Nanobody variants against a Steinernema USP8 dimerisation domain-containing protein

The nanobody covers a mostly helical surface of this USP8 dimerisation domain-containing protein from Steinernema, where nonpolar side chains lie among charged ones and a few loop residues. All structures here are computed models of the complex, and every binding outcome is a prediction drawn from them, not a measurement.

Target sequence, possibly one domain of the full protein: MNSDVLIVLNPKVRFEQLVAKSTVNVQLHPSMPLMRLIDALCLMKRLYEEYFEARNLEYAYMYGMRILSVSKAVVSRQDYCSSMTHIIENKILSKEFYAQMEQIRDAINHTYAKEAELLSKNMQERREQLLSATVSPESEHA

Starting nanobody (VHH): QVQLQESGGGLVQPGGSLRLSCAASGTNSFMLGTGWYRQAPGKERELVASITVLGSTDYAESVEGRFTISRDNVKNTLYLQMNSLKPEDTAMYYCRDRLIDSWGQGTQVTVSS

Co-folded model of the target and the binder:
């Protein structure tokens, strides 16, 4: 059984791997103009919304977590002005964004649980079919 | 993998204060959507306080004005300052990142005379 199948059978591990992909250390150059970082956040928010609308929830989650990571780095900059908080909250990190991210997380975990259940059932049915197929030709059906 | 470790609990008299800490390891994306929860014996876990990446806070009505959540992005540490403690604050206190759905092991707070 290969590692990809084992991961699908374990929804918790599968989600932990998605988290790891989504929380890769974001390295921002200290000289990057703050306004370019705000522009990048706006672009990432558009991509996030497009993935969400397309029901690509894994990519929506990954971009949403990236938006949060970049935003954390932005507010930690020495040249960050607290007046910029209103821009980020209004355009990017609203209450609705946080609520939607929680819904995306729950939907992904629900999907992973369903896919694990279906795969487990299909593997169990195939194992029963293979056991049945290995019955000697001298069996009661011969 | 994010690991969360709470500390700072203990036994305190009513009216006293404690400061809880939650340290994270395993990723730089710590505390993107974090909060403190508590669970008293025989009750369900309840949200006590939360803080966003931008620093916006929210509190349960039962603790508002007495508890203060804060975060140190340099130390990757979440804090809960608890003042004017009451016996009903007795519980196991947990930190959590709600977007990763990661929990710490908890730290016990006991308020009794």

Residues are numbered sequentially along each chain, not by an antibody scheme. At the start, the binder's CDR1 lies against target T23, N25, M65, L68, S69 and K72. CDR2 reaches target L68, K72, Y98 and the stretch from T85 to L93, while CDR3 meets target V19, Y61, M65, M101, E102 and R105. Every edit is in the binder, and each mutant is made from and compared with the parent, the best design up to that point.

Mutant 1. L54V, in CDR2, is predicted to boost binding. The leucine lies against target T85, I88, E89 and L93. The valine keeps T85 and E89, gives up I88 and L93, and reaches V75, while binder L99 picks up target L68. Valine is shorter and branches at the beta carbon, next to the backbone, a shape that may seat the loop better on this patch. This mutant becomes the parent.

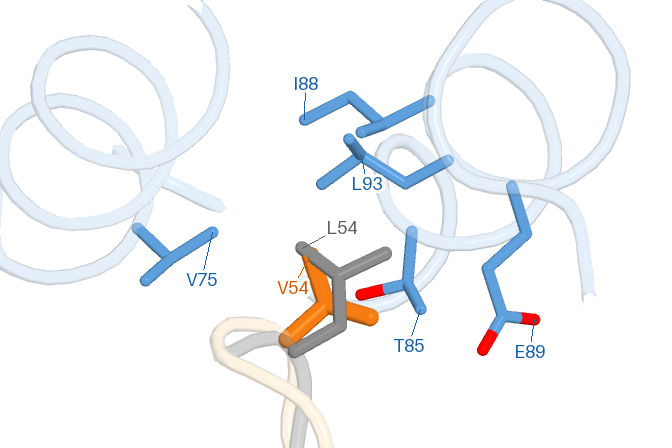
L54V beside target V75, T85, I88, E89 and L93, with the old side chain in gray, the new one in orange and target residues in blue. Throughout, dashed lines are the polar contacts of just the one model drawn; only those that persist from model to model count as bonds in the text.

Mutant 2. V54I, at the same CDR2 position, leaves predicted binding about the same. Isoleucine retains target V75, T85 and E89, and its extra carbon reaches I88. The added contact brings no evident gain, which suggests that the shared beta branch matters more than reach. The parent keeps V54.

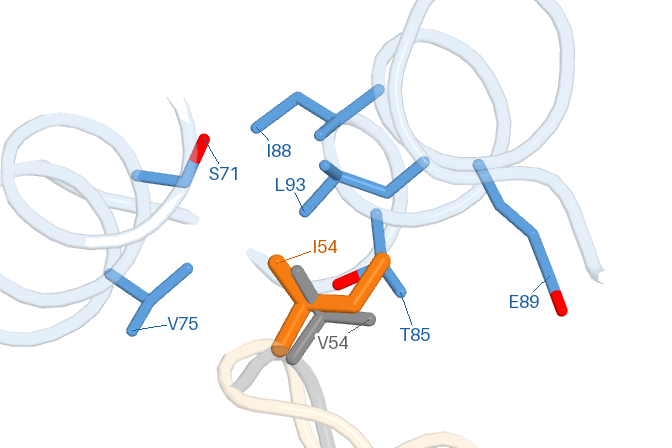
V54I with target V75, T85, I88, E89 and L93.

Mutant 3. N28K in CDR1 and I100W in CDR3 together are predicted to diminish binding. N28 only grazes target A20 and T23, and the lysine finds no lasting partner. I100 rests on target V19, whereas the tryptophan loses it and just brushes R105. Binder L32 also trades target M65 for Y98. The indole ring may be too bulky to settle beside V19, though the paired edits leave the cause open. Neither is kept.

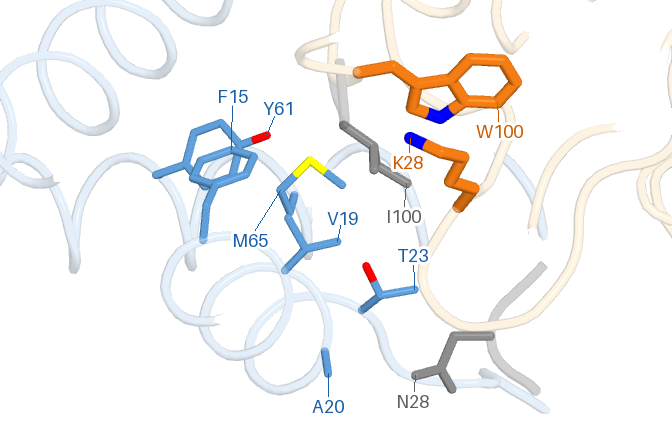
I100W and N28K near target F15, V19, A20, T23, Y61 and M65.

Mutant 4. Three CDR2 edits, T52F, V53Y and S56Y, are also predicted to diminish binding. F52 sits against target Y98, as the threonine does. V53 touches target L68 and K72 and makes a backbone hydrogen bond to Y98; Y53 keeps K72 and adds V75 but loses the others. S56 hydrogen-bonds to target E89, while Y56 bonds to that residue's backbone and leans on K95. Binder V54 moves off target V75 and T85 toward L93, so the added rings probably displace the loop. The parent stands.

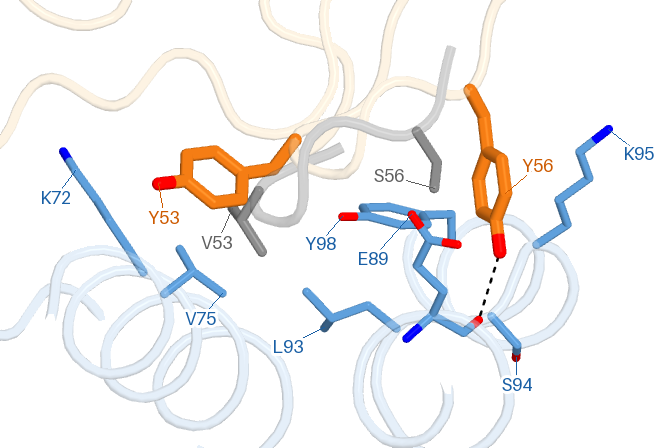
V53Y and S56Y among target K72, V75, E89, L93, K95 and Y98.

Mutant 5. With M31Q in CDR1 and L99R in CDR3, the prediction is for greatly diminished binding. In the parent, M31 makes only glancing contact with target K72, while L99 nestles against target M65, L68 and M101 and hydrogen-bonds through its backbone to Y61. The mutant cannot be placed reliably on the target, so there are no new contacts to read. A charge forced into that nonpolar patch is the likelier cause, although L99R is not tested alone. Both edits are dropped.

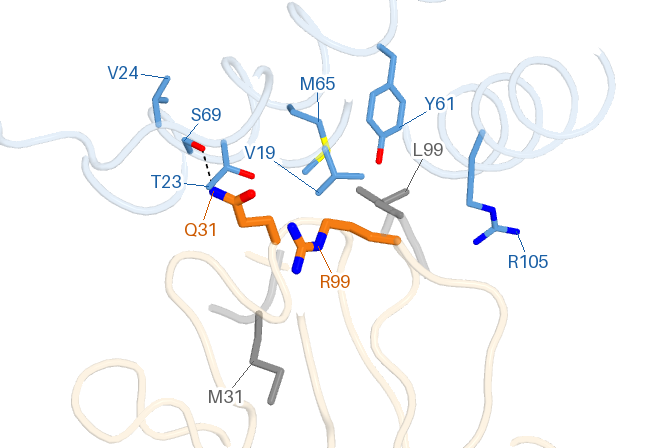
L99R and M31Q with target V19, T23, Y61, M65, S69 and R105.

Mutant 6. L32A in CDR1 with S56T in CDR2 makes little difference to predicted binding. L32 covers target M65 and L68, whereas the alanine hardly reaches L68. T56 preserves the hydrogen bond to target E89, as its hydroxyl allows. Binder R98 loses target Y98, and binder L99 loses target L68. Unless the edits offset each other, the leucine at 32 seems less important than its contacts imply. The parent is unchanged.

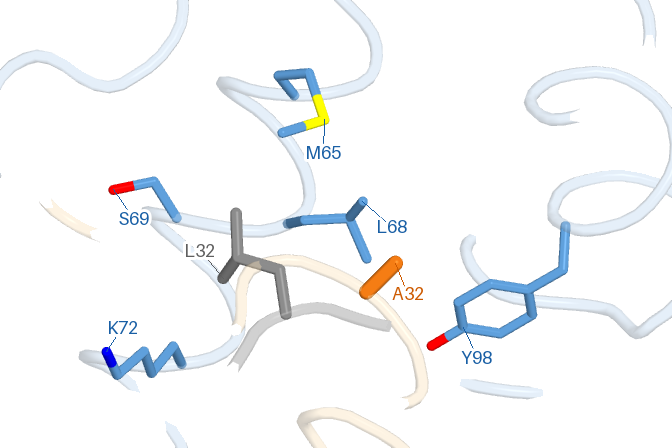
L32A facing target M65, L68, S69, K72 and Y98.

Mutant 7. L32E, V54A and I100S, one edit in each CDR, are predicted to diminish binding. E32 holds target L68 but not M65, A54 keeps target E89 but not V75 or T85, and S100 still touches target V19. Binder R98 also stops resting against target Y98 and E102. Each edit removes nonpolar surface, and one puts a charge beside a target leucine, so the cost may be shared. None carries forward.

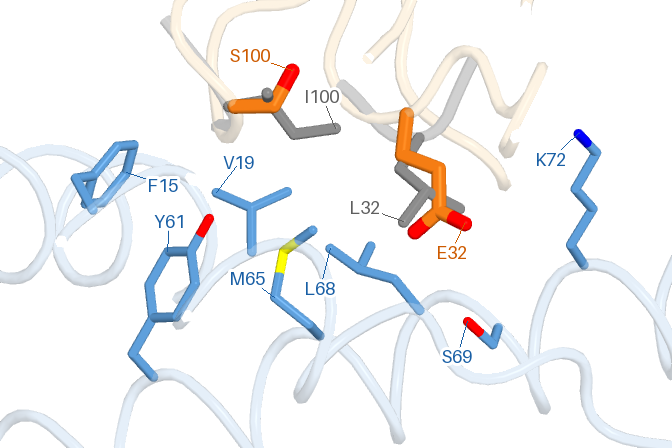
L32E and I100S near target V19, Y61, M65, L68 and K72.

Mutant 8. Predicted binding holds roughly level with V54T in CDR2. Threonine gives up the valine's contacts with target V75 and T85, but stays against E89 and hydrogen-bonds to it. The polar bond may make up for the lost packing. Valine, isoleucine and threonine now fare alike here, consistent with a preference for beta branching. V54 stays.

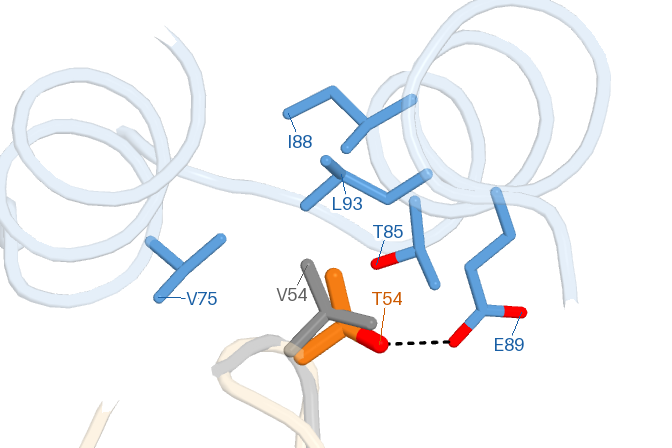
V54T with target V75, T85, I88, E89 and L93.

Mutant 9. T52F, in CDR2 and now on its own, is predicted neither to boost nor to diminish binding appreciably. Both side chains lie against target Y98. Binder V53 gains target S71 and L93, binder L32 exchanges target M65 for K72, and binder R98 loses target Y98. Since the ring is tolerated, the loss in mutant 4 more likely involves V53Y, S56Y or crowding among the three. The parent retains T52.

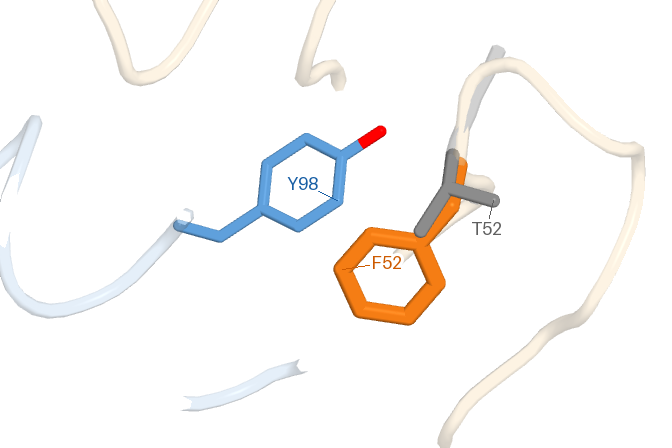
T52F next to target Y98.

Mutant 10. The CDR1 pair N28R and L32K is predicted to diminish binding. R28 forms no stable contact, where the asparagine skims target A20 and T23. K32 keeps target L68 and leaves M65 for S69, with which it forms a hydrogen bond. Both edits add positive charge to a loop near target K72, and the lysine may also pay to lose water beside L68. Every mutant so far with a charge at 28 or 32 fares worse, but always with other edits present. The pair is discarded.

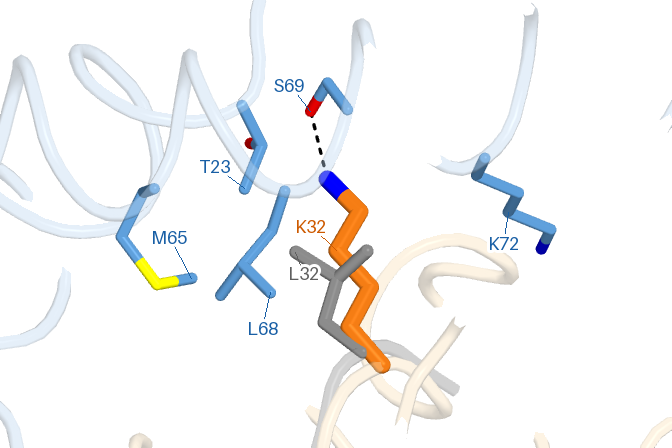
L32K beside target T23, M65, L68, S69 and K72.

Mutant 11. F30Y in CDR1 with L99I in CDR3 is predicted to boost binding. F30 touches target T23. Y30 keeps that contact, reaches and hydrogen-bonds to target N25, and makes a backbone hydrogen bond to K72. I99 matches the leucine, lying against target M65, L68 and M101 with its backbone bonded to Y61. The visible gains are at position 30, where a hydroxyl suits the polar target loop, but a better fit of isoleucine could contribute too. Both edits enter the new parent.

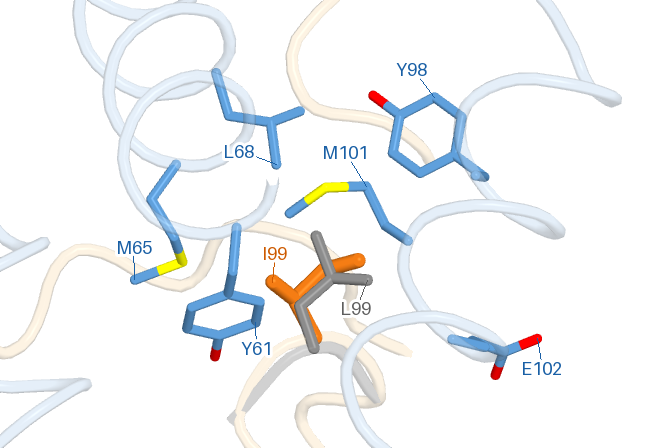
L99I among target Y61, M65, L68, Y98, M101 and E102.

Mutant 12. V54L in CDR2 and I99L in CDR3, which restore the starting leucines, are predicted to diminish binding. L54 returns to target I88 and L93 and loses V75, reversing mutant 1. L99 keeps target M65 and the backbone bond to Y61 but no longer reaches L68 or M101. The result agrees with the earlier preference at 54, and so cannot establish how much I99 is worth. V54 and I99 remain.

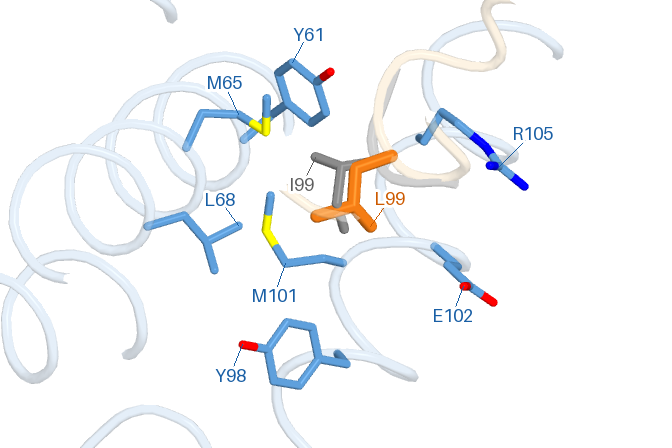
I99L with target Y61, M65, L68, M101 and R105.

Mutant 13. For G33Y in CDR1, V53I in CDR2 and I100T in CDR3, the prediction is a boost in binding. G33 has no consistent contact, whereas Y33 lays its ring against target Y98. I53 keeps the valine's target L68 and K72 and extends to S71 and L93. T100 touches target V19 and M65, as the isoleucine does. Binder I99 gains packing against target Y61, and binder V54 loses target V75. Filling space at 33 and 53 plausibly explains the gain, though no edit is isolated. All three pass into the parent.

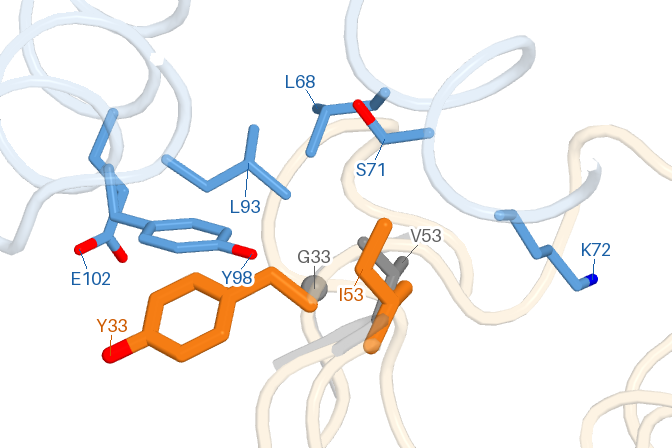
V53I and G33Y against target L68, S71, K72, L93 and Y98.

Mutant 14. M31L and L32F, neighbors in CDR1, leave predicted binding essentially unchanged. L31 grazes target K72 just as the methionine does, and F32 covers the same target M65 and L68 as the leucine. Binder I53 swaps target S71 for V75, and binder I99 loses its packing on target Y61. Position 32 appears to accept uncharged, nonpolar side chains from alanine to phenylalanine. The edits are not retained.

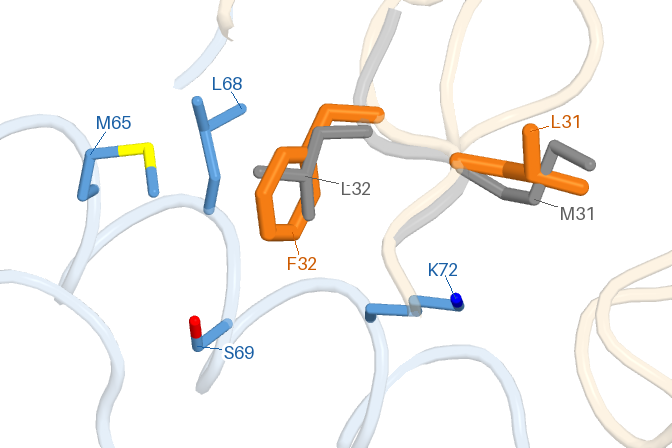
L32F and M31L near target M65, L68, S69 and K72.

Mutant 15. T52V in CDR2 with R96L in CDR3 is predicted to diminish binding sharply. V52 rests on target Y98, like the threonine. R96 sits close to the like-charged target R105, and L96 has no persistent target contact. Removing that repulsion might seem helpful, yet binder R98 loses its packing on target E102, and binder V54 shifts from target T85 to I88. These changes do not readily explain so large a drop. R96 may support the shape of CDR3, or the T52 hydroxyl that of CDR2. The parent stays.

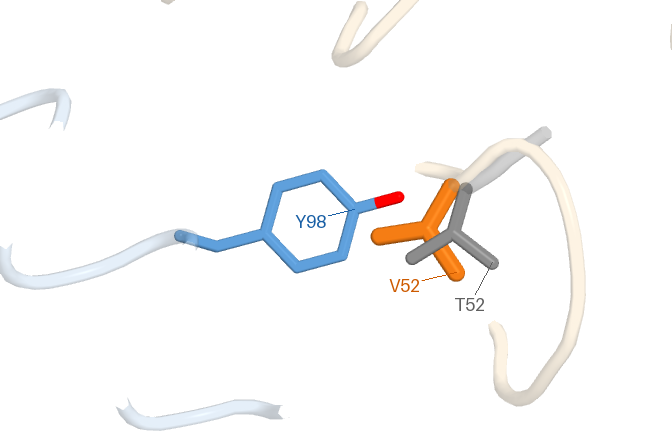
T52V next to target Y98.

The best design overall is mutant 13, carrying F30Y, G33Y, V53I, L54V, L99I and I100T. It is predicted to bind far better than the start, with a confidently modelled interface. In that model Y30 keeps its backbone bond to target K72, but its bond to N25 is no longer seen.

Final nanobody: QVQLQESGGGLVQPGGSLRLSCAASGTNSYMLYTGWYRQAPGKERELVASITIVGSTDYAESVEGRFTISRDNVKNTLYLQMNSLKPEDTAMYYCRDRITDSWGQGTQVTVSS

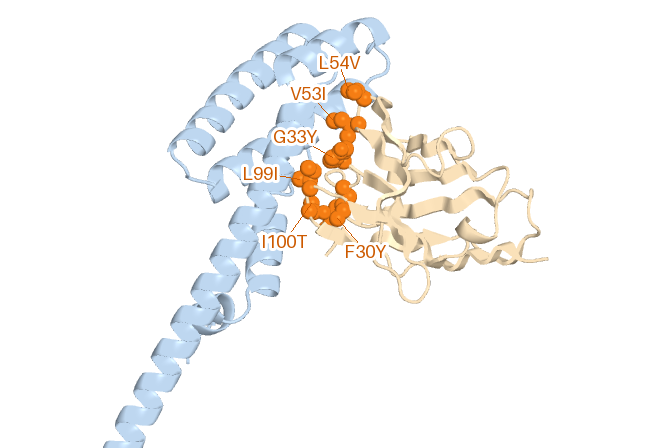
The whole final complex, with the target in pale blue, the binder in pale orange and the side chains that differ from the start as orange spheres.

For this target, the predictions favor compact, branched side chains at the center of the interface. Binder position 99 suits an aliphatic residue, here isoleucine, against target Y61, M65, L68 and M101, and position 53 suits isoleucine across target L68, S71, K72 and L93. Position 54, beside target T85 and E89, does best with valine, isoleucine or threonine. Tyrosines at 30 and 33, the latter on target Y98, and threonine at 100, on target V19 and M65, belong to favored combinations. Around this core, the best model retains a small hydroxyl residue at 56 for target E89, the bonds from binder S29 to target V24 and S69, and binder R98, which forms a salt bridge with target E102 and a backbone bond to R105.

The predictions argue against leucine at 54. Less certainly, because these edits come in groups, they disfavor charge at 28, 32 or 99, large rings at 53, 56 or 100, and replacing T52 and R96 together with aliphatic residues. Extra bulk at 32 or 52 brings no predicted gain.